A binding site built largely from β-strands poses a mixed chemical problem. Here, nonpolar and aromatic side chains lay among lysines and acids, so a binder had to cover greasy surface while accommodating the charges around it. The target was the small ribosomal subunit protein bS6 from the Terrabacteria group, and the binder was a 113-residue nanobody. All structures and binding effects described here were computed, and none was tested by experiment.

Target sequence: MRKYETVFIVNPDLDDEATEAVVEKILDTINNTKGEVVKADKWGTKKLAYEVQDYKAGYYTVVNFKGEAETVDELERVYRITDTILKFLILKDEE

Starting nanobody: DVQLQASGGGSVQAGGSLRLSCVASQNISDFDVLGWYRQVPGSQRERVALILFDAPNYAGSVEGRFTISRDNAKNSIYLQMNNLKPEDSAVYYCRAARERIYWGQGTQVTVSS

A model of the two together, with the target as the first chain:
Amino acid sequence: MRKYETVFIVNPDLDDEATEAVVEKILDTINNTKGEVVKADKWGTKKLAYEVQDYKAGYYTVVNFKGEAETVDELERVYRITDTILKFLILKDEE
Amino acid sequence: DVQLQASGGGSVQAGGSLRLSCVASQNISDFDVLGWYRQVPGSQRERVALILFDAPNYAGSVEGRFTISRDNAKNSIYLQMNNLKPEDSAVYYCRAARERIYWGQGTQVTVSS
């Protein structure tokens, strides 16, 4: 397995329960694709530098995980089809 | 491959200020994440401040006291640390990321009570 970091921004208009469901969906995607969640750091709702899909804020989560190429491919697919995720990154971590 | 060189650490009394600098060996204008982490011995690195999607984001423990900035012309990232507290003592690491994460060498910050 290789180390990764992913950052994603959730629609700030969701209530706490809906927000948690989106975060769990991402964590489950990692765990179900031969990955391992190392740490999930919920930064909460933050102001954006510019509007994203007409939102001026978003709920930030940063996840450190270990995974395979399959893990990253599926995570990216899930990100792209999940309308409540405004923006995301998947970064390879070699430290 | 990107090399990051951190500097500006040192010893300071509580309430004081320090400014950390990090110079990249390449243009940083296309990096998605630029920032600072810190680590005390025996602990994992913790996030201090990131510029993420062009917005600064801070750990709660430093918000209001620390300011992250960048100067793309100088390929540099800065951390202005004000009202320092003993619990801010750590080795500070800069990092930069686009498809992968690059880490700098640490610079020690020591805050005396």

Residues are numbered sequentially along each chain, not by an antibody scheme. At the start, the binder's CDR2 loop lay across target V7, I9, W43, Y60 and L89, while CDR3 ran beside target residues 91 to 94. Each round made substitutions in the reference, the best design up to that point, and was judged against it.

## Round 1: D54G, N57V

Introducing D54G and N57V into CDR2 decreased the predicted affinity. Position 54 still only grazed the target, and V57 kept the asparagine's contact with target W43 while adding K46. Although binder F53 gained target V7, binder L50, L52 and A55 each lost a contact, suggesting a less favorable seating of the loop. The starting design remained the reference.

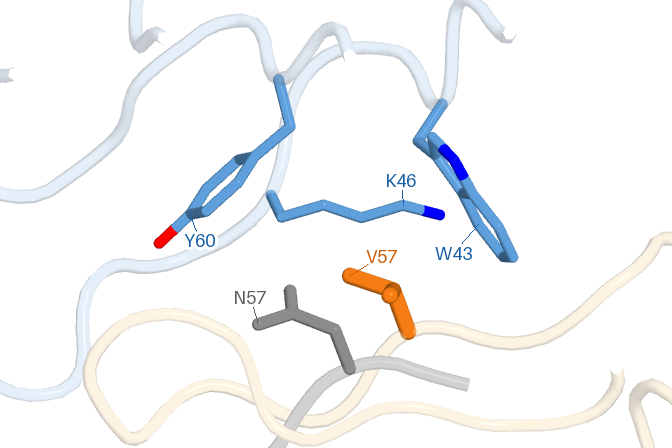
N57V near target W43, K46 and Y60, with the old side chain gray, the new one orange and target residues blue, as in all close-ups. Here and below, any dashes link polar atoms that lie close in one sampled model; a bond that most other predictions lack is treated as absent in the text.

## Round 2: A55L, R95S, R100S

Together, A55L, R95S and R100S appeared to impair modelled binding severely. L55 extended the alanine's contact with target A49 to K47 and L48. In CDR3, however, the arginines' salt bridges to target E5 and E94 vanished, with only S100 offering a hydrogen bond instead. Lost charge pairing was a plausible cause, and the set was dropped.

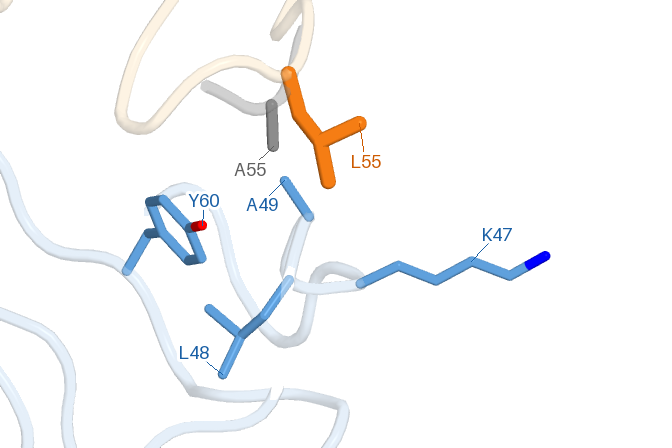
A55L beside target K47, L48, A49 and Y60.

## Round 3: L52W, F53E, N57L

The L52W, F53E, N57L variant, modelled with the target, was seemingly a much weaker binder. W52 spread onto target I9 and L89, which F53 had covered, while E53 retained only target K87, now through a salt bridge. L57 added target K46 and Y60. Putting a carboxylate beside a nonpolar patch may have outweighed the additions, and none was kept.

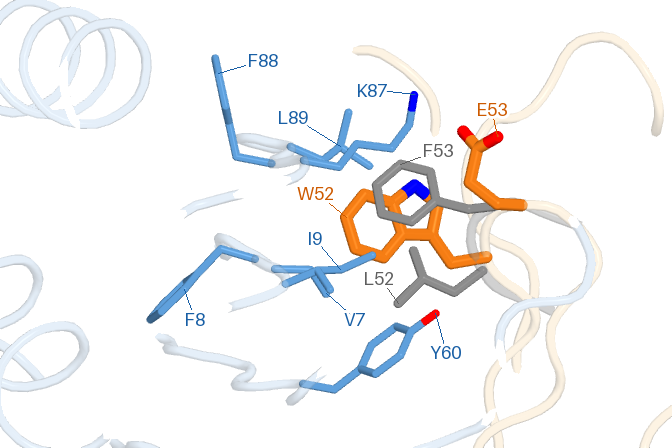
L52W and F53E among target V7, I9, Y60, K87 and L89.

## Round 4: F53M, D54R

Predicted binding after F53M and D54R deteriorated sharply. Methionine held target K87 and L89 but lost the ring's contact with I9. Arginine made no lasting contact where aspartate had brushed target A49 and Y50. Either change could have contributed, and both were discarded.

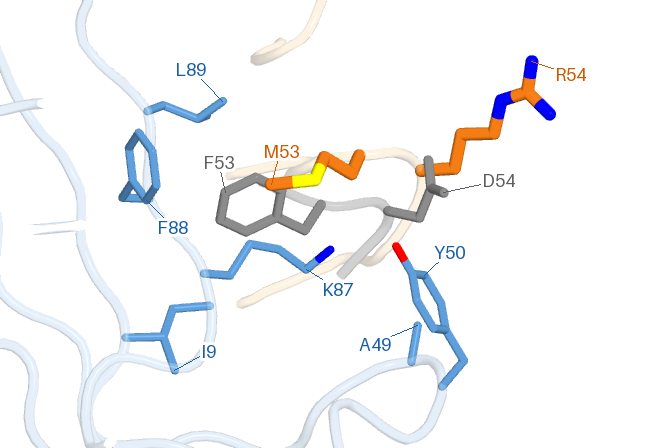
F53M and D54R near target I9, A49, Y50, K87 and L89.

## Round 5: N57D

Against the reference, N57D likely tied on predicted binding. Aspartate, similar in shape to asparagine, stayed against target W43 and added a salt bridge to K46. Exposed ion pairs often barely repay the cost of displacing water, which might explain the tie. The reference stood.

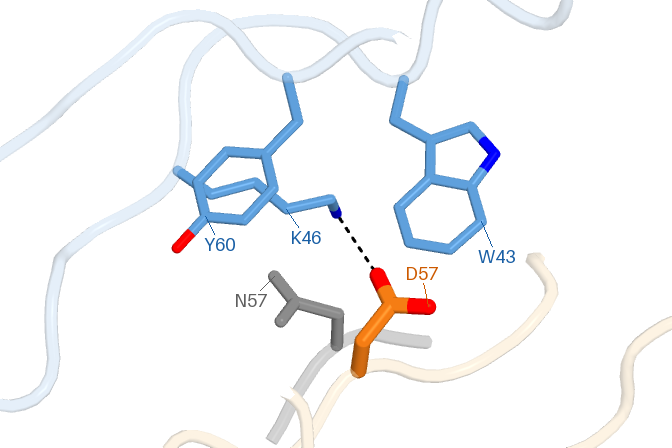
N57D beside target W43, K46 and Y60.

## Round 6: L52Y

With L52Y, the complex was expected to form less readily. Tyrosine kept the leucine's contacts with target V7 and Y60 and reached target V62, but binder L50 came away from target W43. The ring may have been too bulky to let its neighbors settle, and leucine stayed.

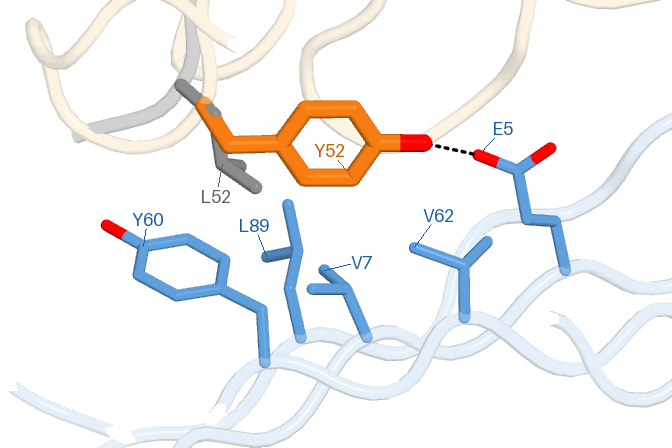
L52Y among target V7, Y60, V62 and L89.

## Round 7: D32Y, F53W, D54G

Introducing D32Y, F53W and D54G left the predicted affinity essentially unchanged. In CDR1, Y32 rested on target L89 as aspartate had. W53 kept the phenylalanine's partners and added target V7, Y60 and F88, while G54 only skimmed target A49. The contacts did not explain why broader coverage brought no gain, and the set was not adopted.

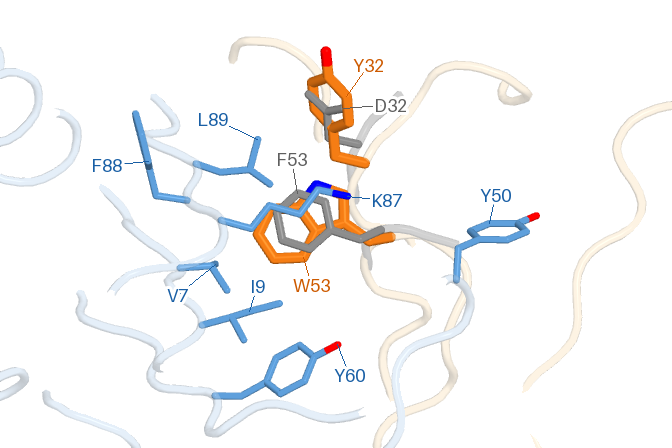
F53W and D32Y near target V7, I9, Y60, K87, F88 and L89.

## Round 8: D32E

D32E appeared to have no real effect on modelled binding. The longer acid touched target L89 just as aspartate did, without finding a charged partner. Position 32 seemed tolerant, and the reference was retained.

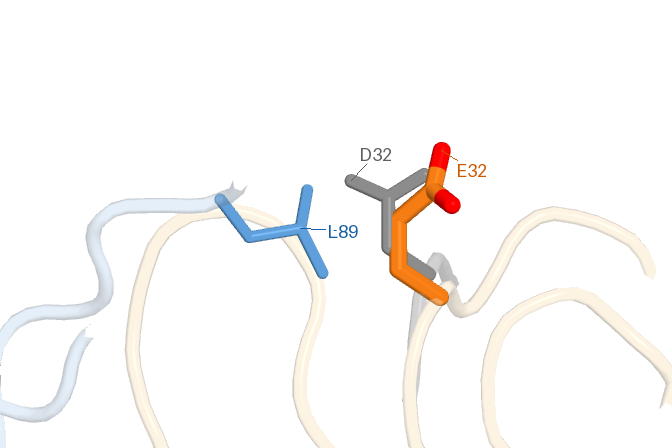
D32E next to target L89.

## Round 9: F53L

The F53L variant was seemingly a weaker binder in the model. Leucine held target K87 but gave up I9 and L89, and binder A55 lost target A49. This single substitution suggested that nonpolar character was insufficient at position 53, where a broad ring could span the patch. Phenylalanine stayed.

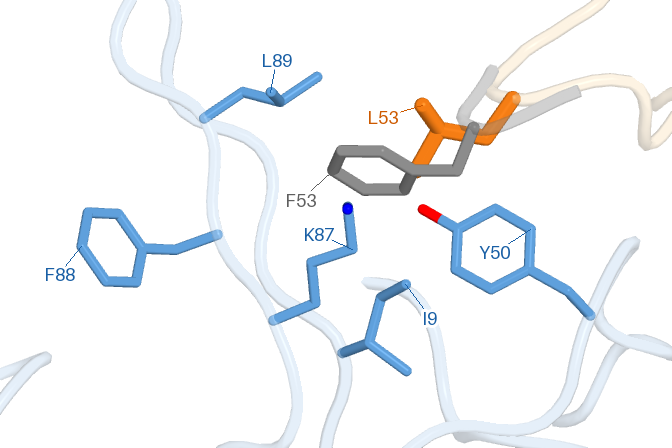
F53L facing target I9, K87, F88 and L89.

## Round 10: F53M, A55W, Y58I

After F53M, A55W and Y58I, computed binding deteriorated greatly. M53 again missed target I9. W55 left target A49 for I9, L48, V52 and Y60, while I58, replacing a tyrosine without steady contacts, scarcely met the target. Binder E63 gained a salt bridge to target K46, but R100 lost its bridge to target E94. The bulky tryptophan may have shifted the binder, and the set was rejected.

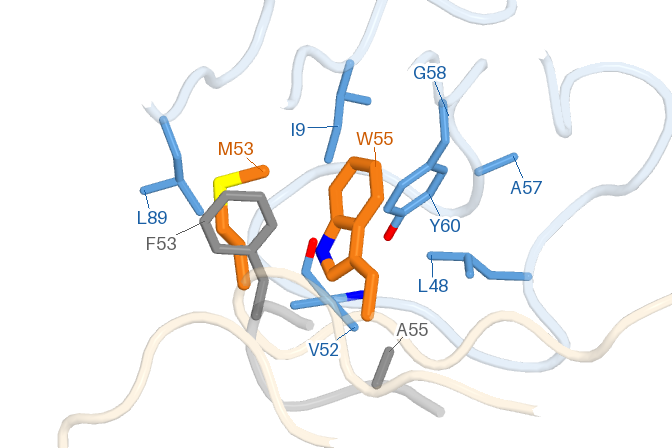
A55W and F53M near target I9, L48, V52, Y60 and L89.

## Round 11: L52V

Against the reference, L52V likely won on predicted binding. Valine kept target Y60 and exchanged V7 for W43. A short, β-branched side chain may have fitted more comfortably against these aromatic residues, consistent with the poorer showing of tyrosine here. This variant became the reference.

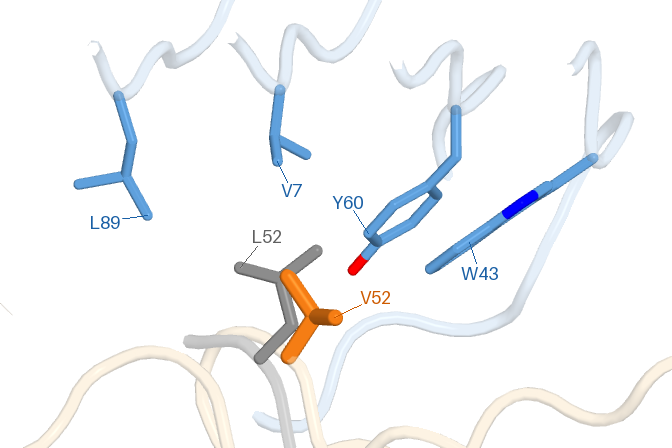
L52V among target V7, W43, Y60 and L89.

## Round 12: D54T

With D54T, the complex was predicted to form less readily. Threonine turned a glancing contact into packing against target A49 and a hydrogen bond to its backbone. Binder R47 lost target W43, but V33, V52 and F53 of the binder all gained contacts, so the decline had no clear explanation. The substitution was dropped.

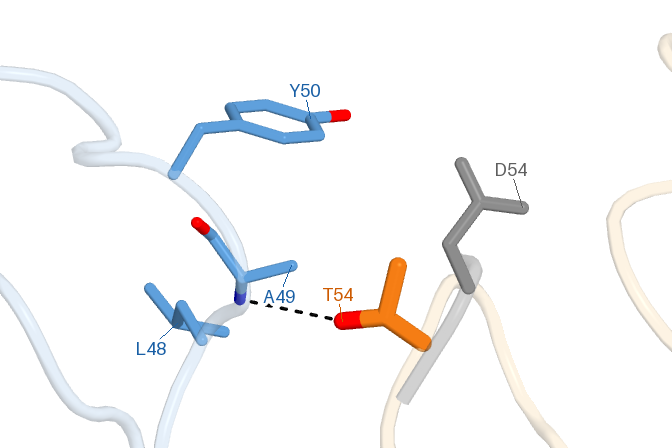
D54T beside target L48, A49 and Y50.

## Round 13: A55V, R100I

Introducing A55V and R100I increased the predicted affinity. V55 lay against target K46, L48 and Y60, where alanine had touched only A49. I100 kept packing on target K92 and E94 without the arginine's salt bridge, and binder R45 paired with target E95. Added nonpolar coverage probably helped, though the shares of the two substitutions were unresolved. Both entered the reference.

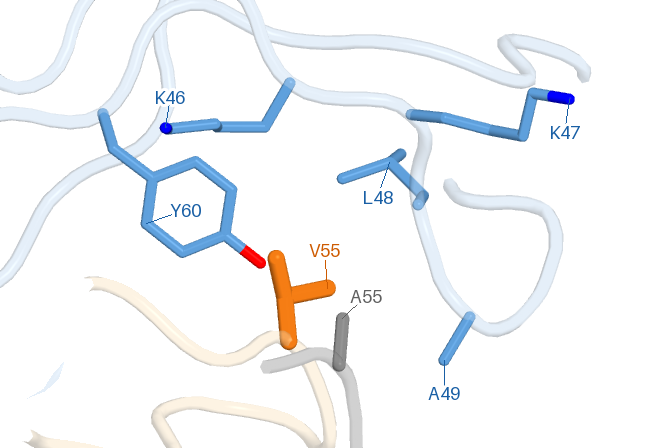
A55V among target K46, L48, A49 and Y60.

## Round 14: V33L, V52F, D54G

V33L, V52F and D54G appeared to impair modelled binding heavily. L33 only grazed target L91, on which valine had packed, and G54 remained marginal. F52 lost target W43 and a backbone hydrogen bond to Y60, and reached onto target I9 as binder F53 left it. This suggested crowding by another large ring at position 52, and the reference was unchanged.

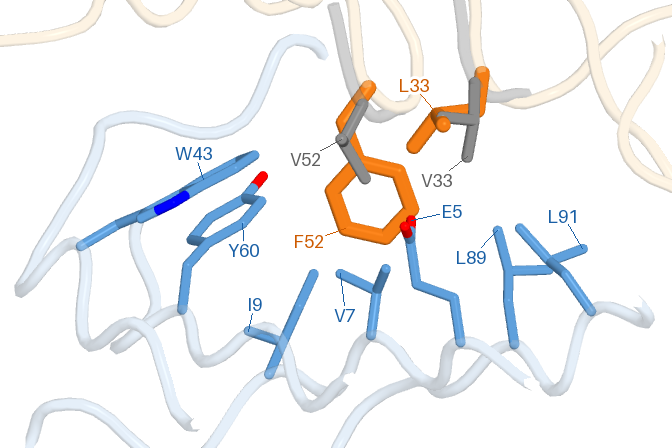
V52F and V33L near target V7, I9, W43, Y60, L89 and L91.

## Round 15: F53W, D54G, N57D

The F53W, D54G, N57D variant was seemingly a stronger binder when modelled. W53 added target V7, Y50, Y60 and F88 to the patch phenylalanine had covered. D57 traded a hydrogen bond to target W43 for a salt bridge to K46, while G54 hardly touched the target. All three had appeared in earlier ties, so the gain may have depended on their combination or on the valines now at binder positions 52 and 55. All were carried forward.

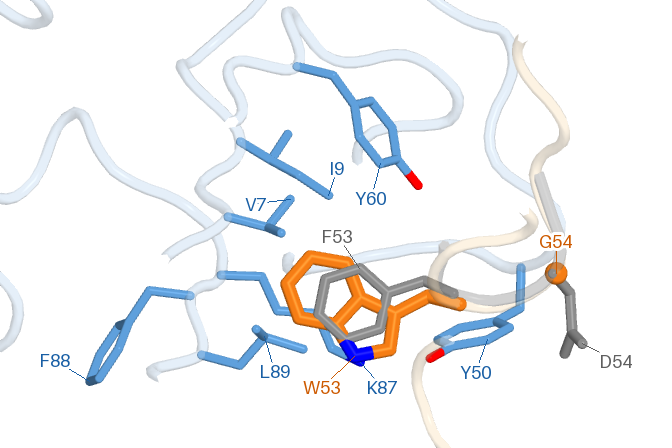
F53W and D54G near target V7, I9, Y50, Y60, K87, F88 and L89.

## Round 16: L50P, R95K

Predicted binding after L50P and R95K remained comparable. Proline in CDR2 still met target W43, and lysine in CDR3 preserved the salt bridge to target E5. Each apparently did its predecessor's job, and the reference stood.

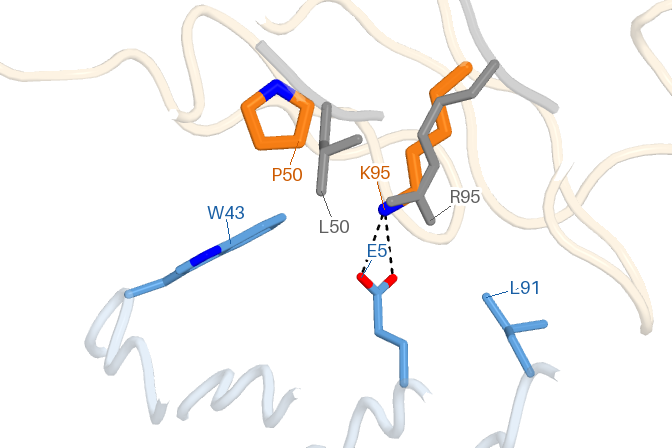
R95K and L50P near target E5, W43 and L91.

## Round 17: I100V, I101Y

Against the reference, I100V with I101Y likely lost by a wide margin on predicted binding. V100 left target E94. Y101 hydrogen-bonded to target E5, while binder R95 switched from E5 to target D93. The backbone hydrogen bonds from binder residues 99 and 101 to target K92 disappeared, suggesting that CDR3 had been pulled off the strand. Neither substitution was kept.

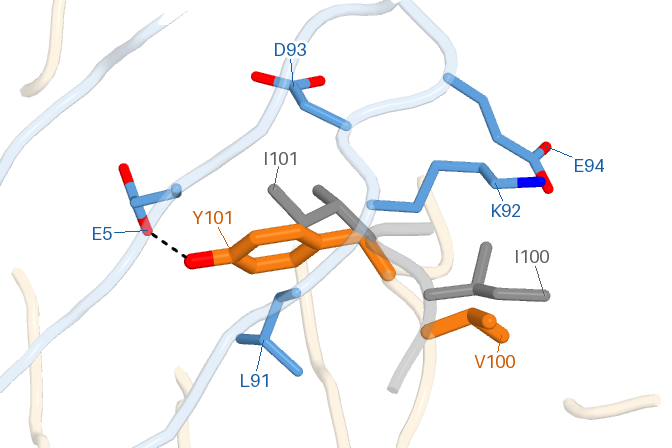
I101Y and I100V beside target E5, L91, K92, D93 and E94.

## Round 18: D57R, I101V

With D57R and I101V, the complex was expected to form far less readily. V101 preserved the isoleucine's partners and its backbone bond to target K92. R57 paired with target D41 but put a positive charge near K46, formerly the aspartate's partner, and binder R47 now sat close to target K39. Repulsion was a plausible cause, although the smaller valine could have contributed. Both were discarded.

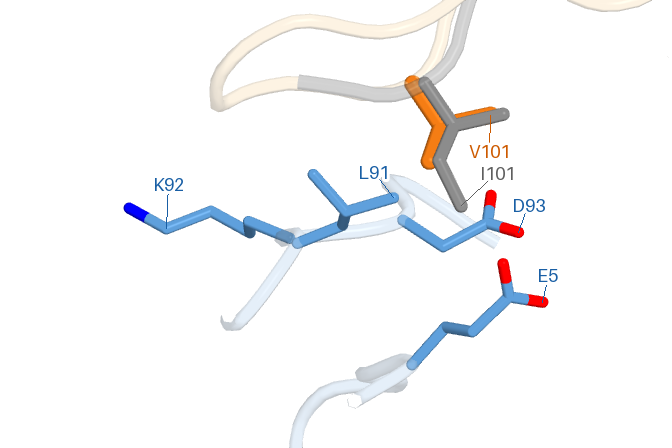
I101V beside target E5, L91, K92 and D93.

## What the target favored

The best design was the reference from round 15, carrying L52V, F53W, D54G, A55V, N57D and R100I. Its modelled interface was confident, and it was predicted to bind far better than the starting nanobody.

Final nanobody: DVQLQASGGGSVQAGGSLRLSCVASQNISDFDVLGWYRQVPGSQRERVALIVWGVPDYAGSVEGRFTISRDNAKNSIYLQMNNLKPEDSAVYYCRAAREIIYWGQGTQVTVSS

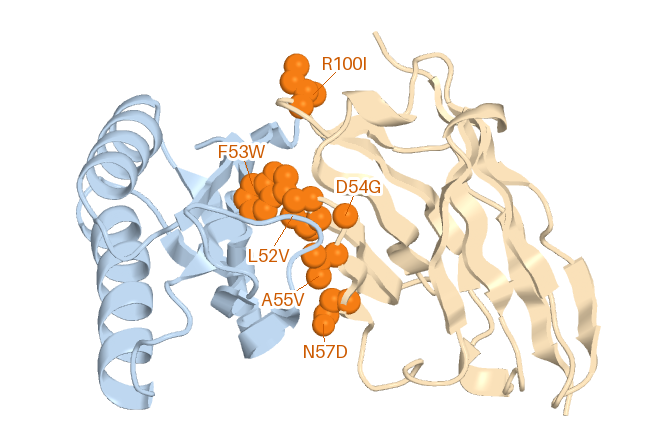
The whole final complex, with the target pale blue, the binder pale orange and side chains that differ from the start as orange spheres.

In CDR2, the predictions favored one large aromatic at position 53, spanning target I9, K87 and L89, with compact valines at 52 and 55 against target W43, L48 and Y60. Glycine at 54 and an aspartate at 57, facing target K46, succeeded as part of a combination.

In CDR3, they favored preserving backbone hydrogen bonds from positions 99 and 101 to target K92, isoleucine at 101 against target L91, and a positive charge at 95 for target E5. Position 100 accepted isoleucine in place of a salt bridge, and position 32 in CDR1 was permissive.

The modelled results argued against rings at 52, nonaromatic residues at 53 and threonine at 54. Less certainly, since other changes accompanied them, they disfavored tryptophan at 55, a positive charge at 57 and tyrosine at 101. Extra contacts did not reliably improve predicted binding, especially when neighboring residues lost theirs.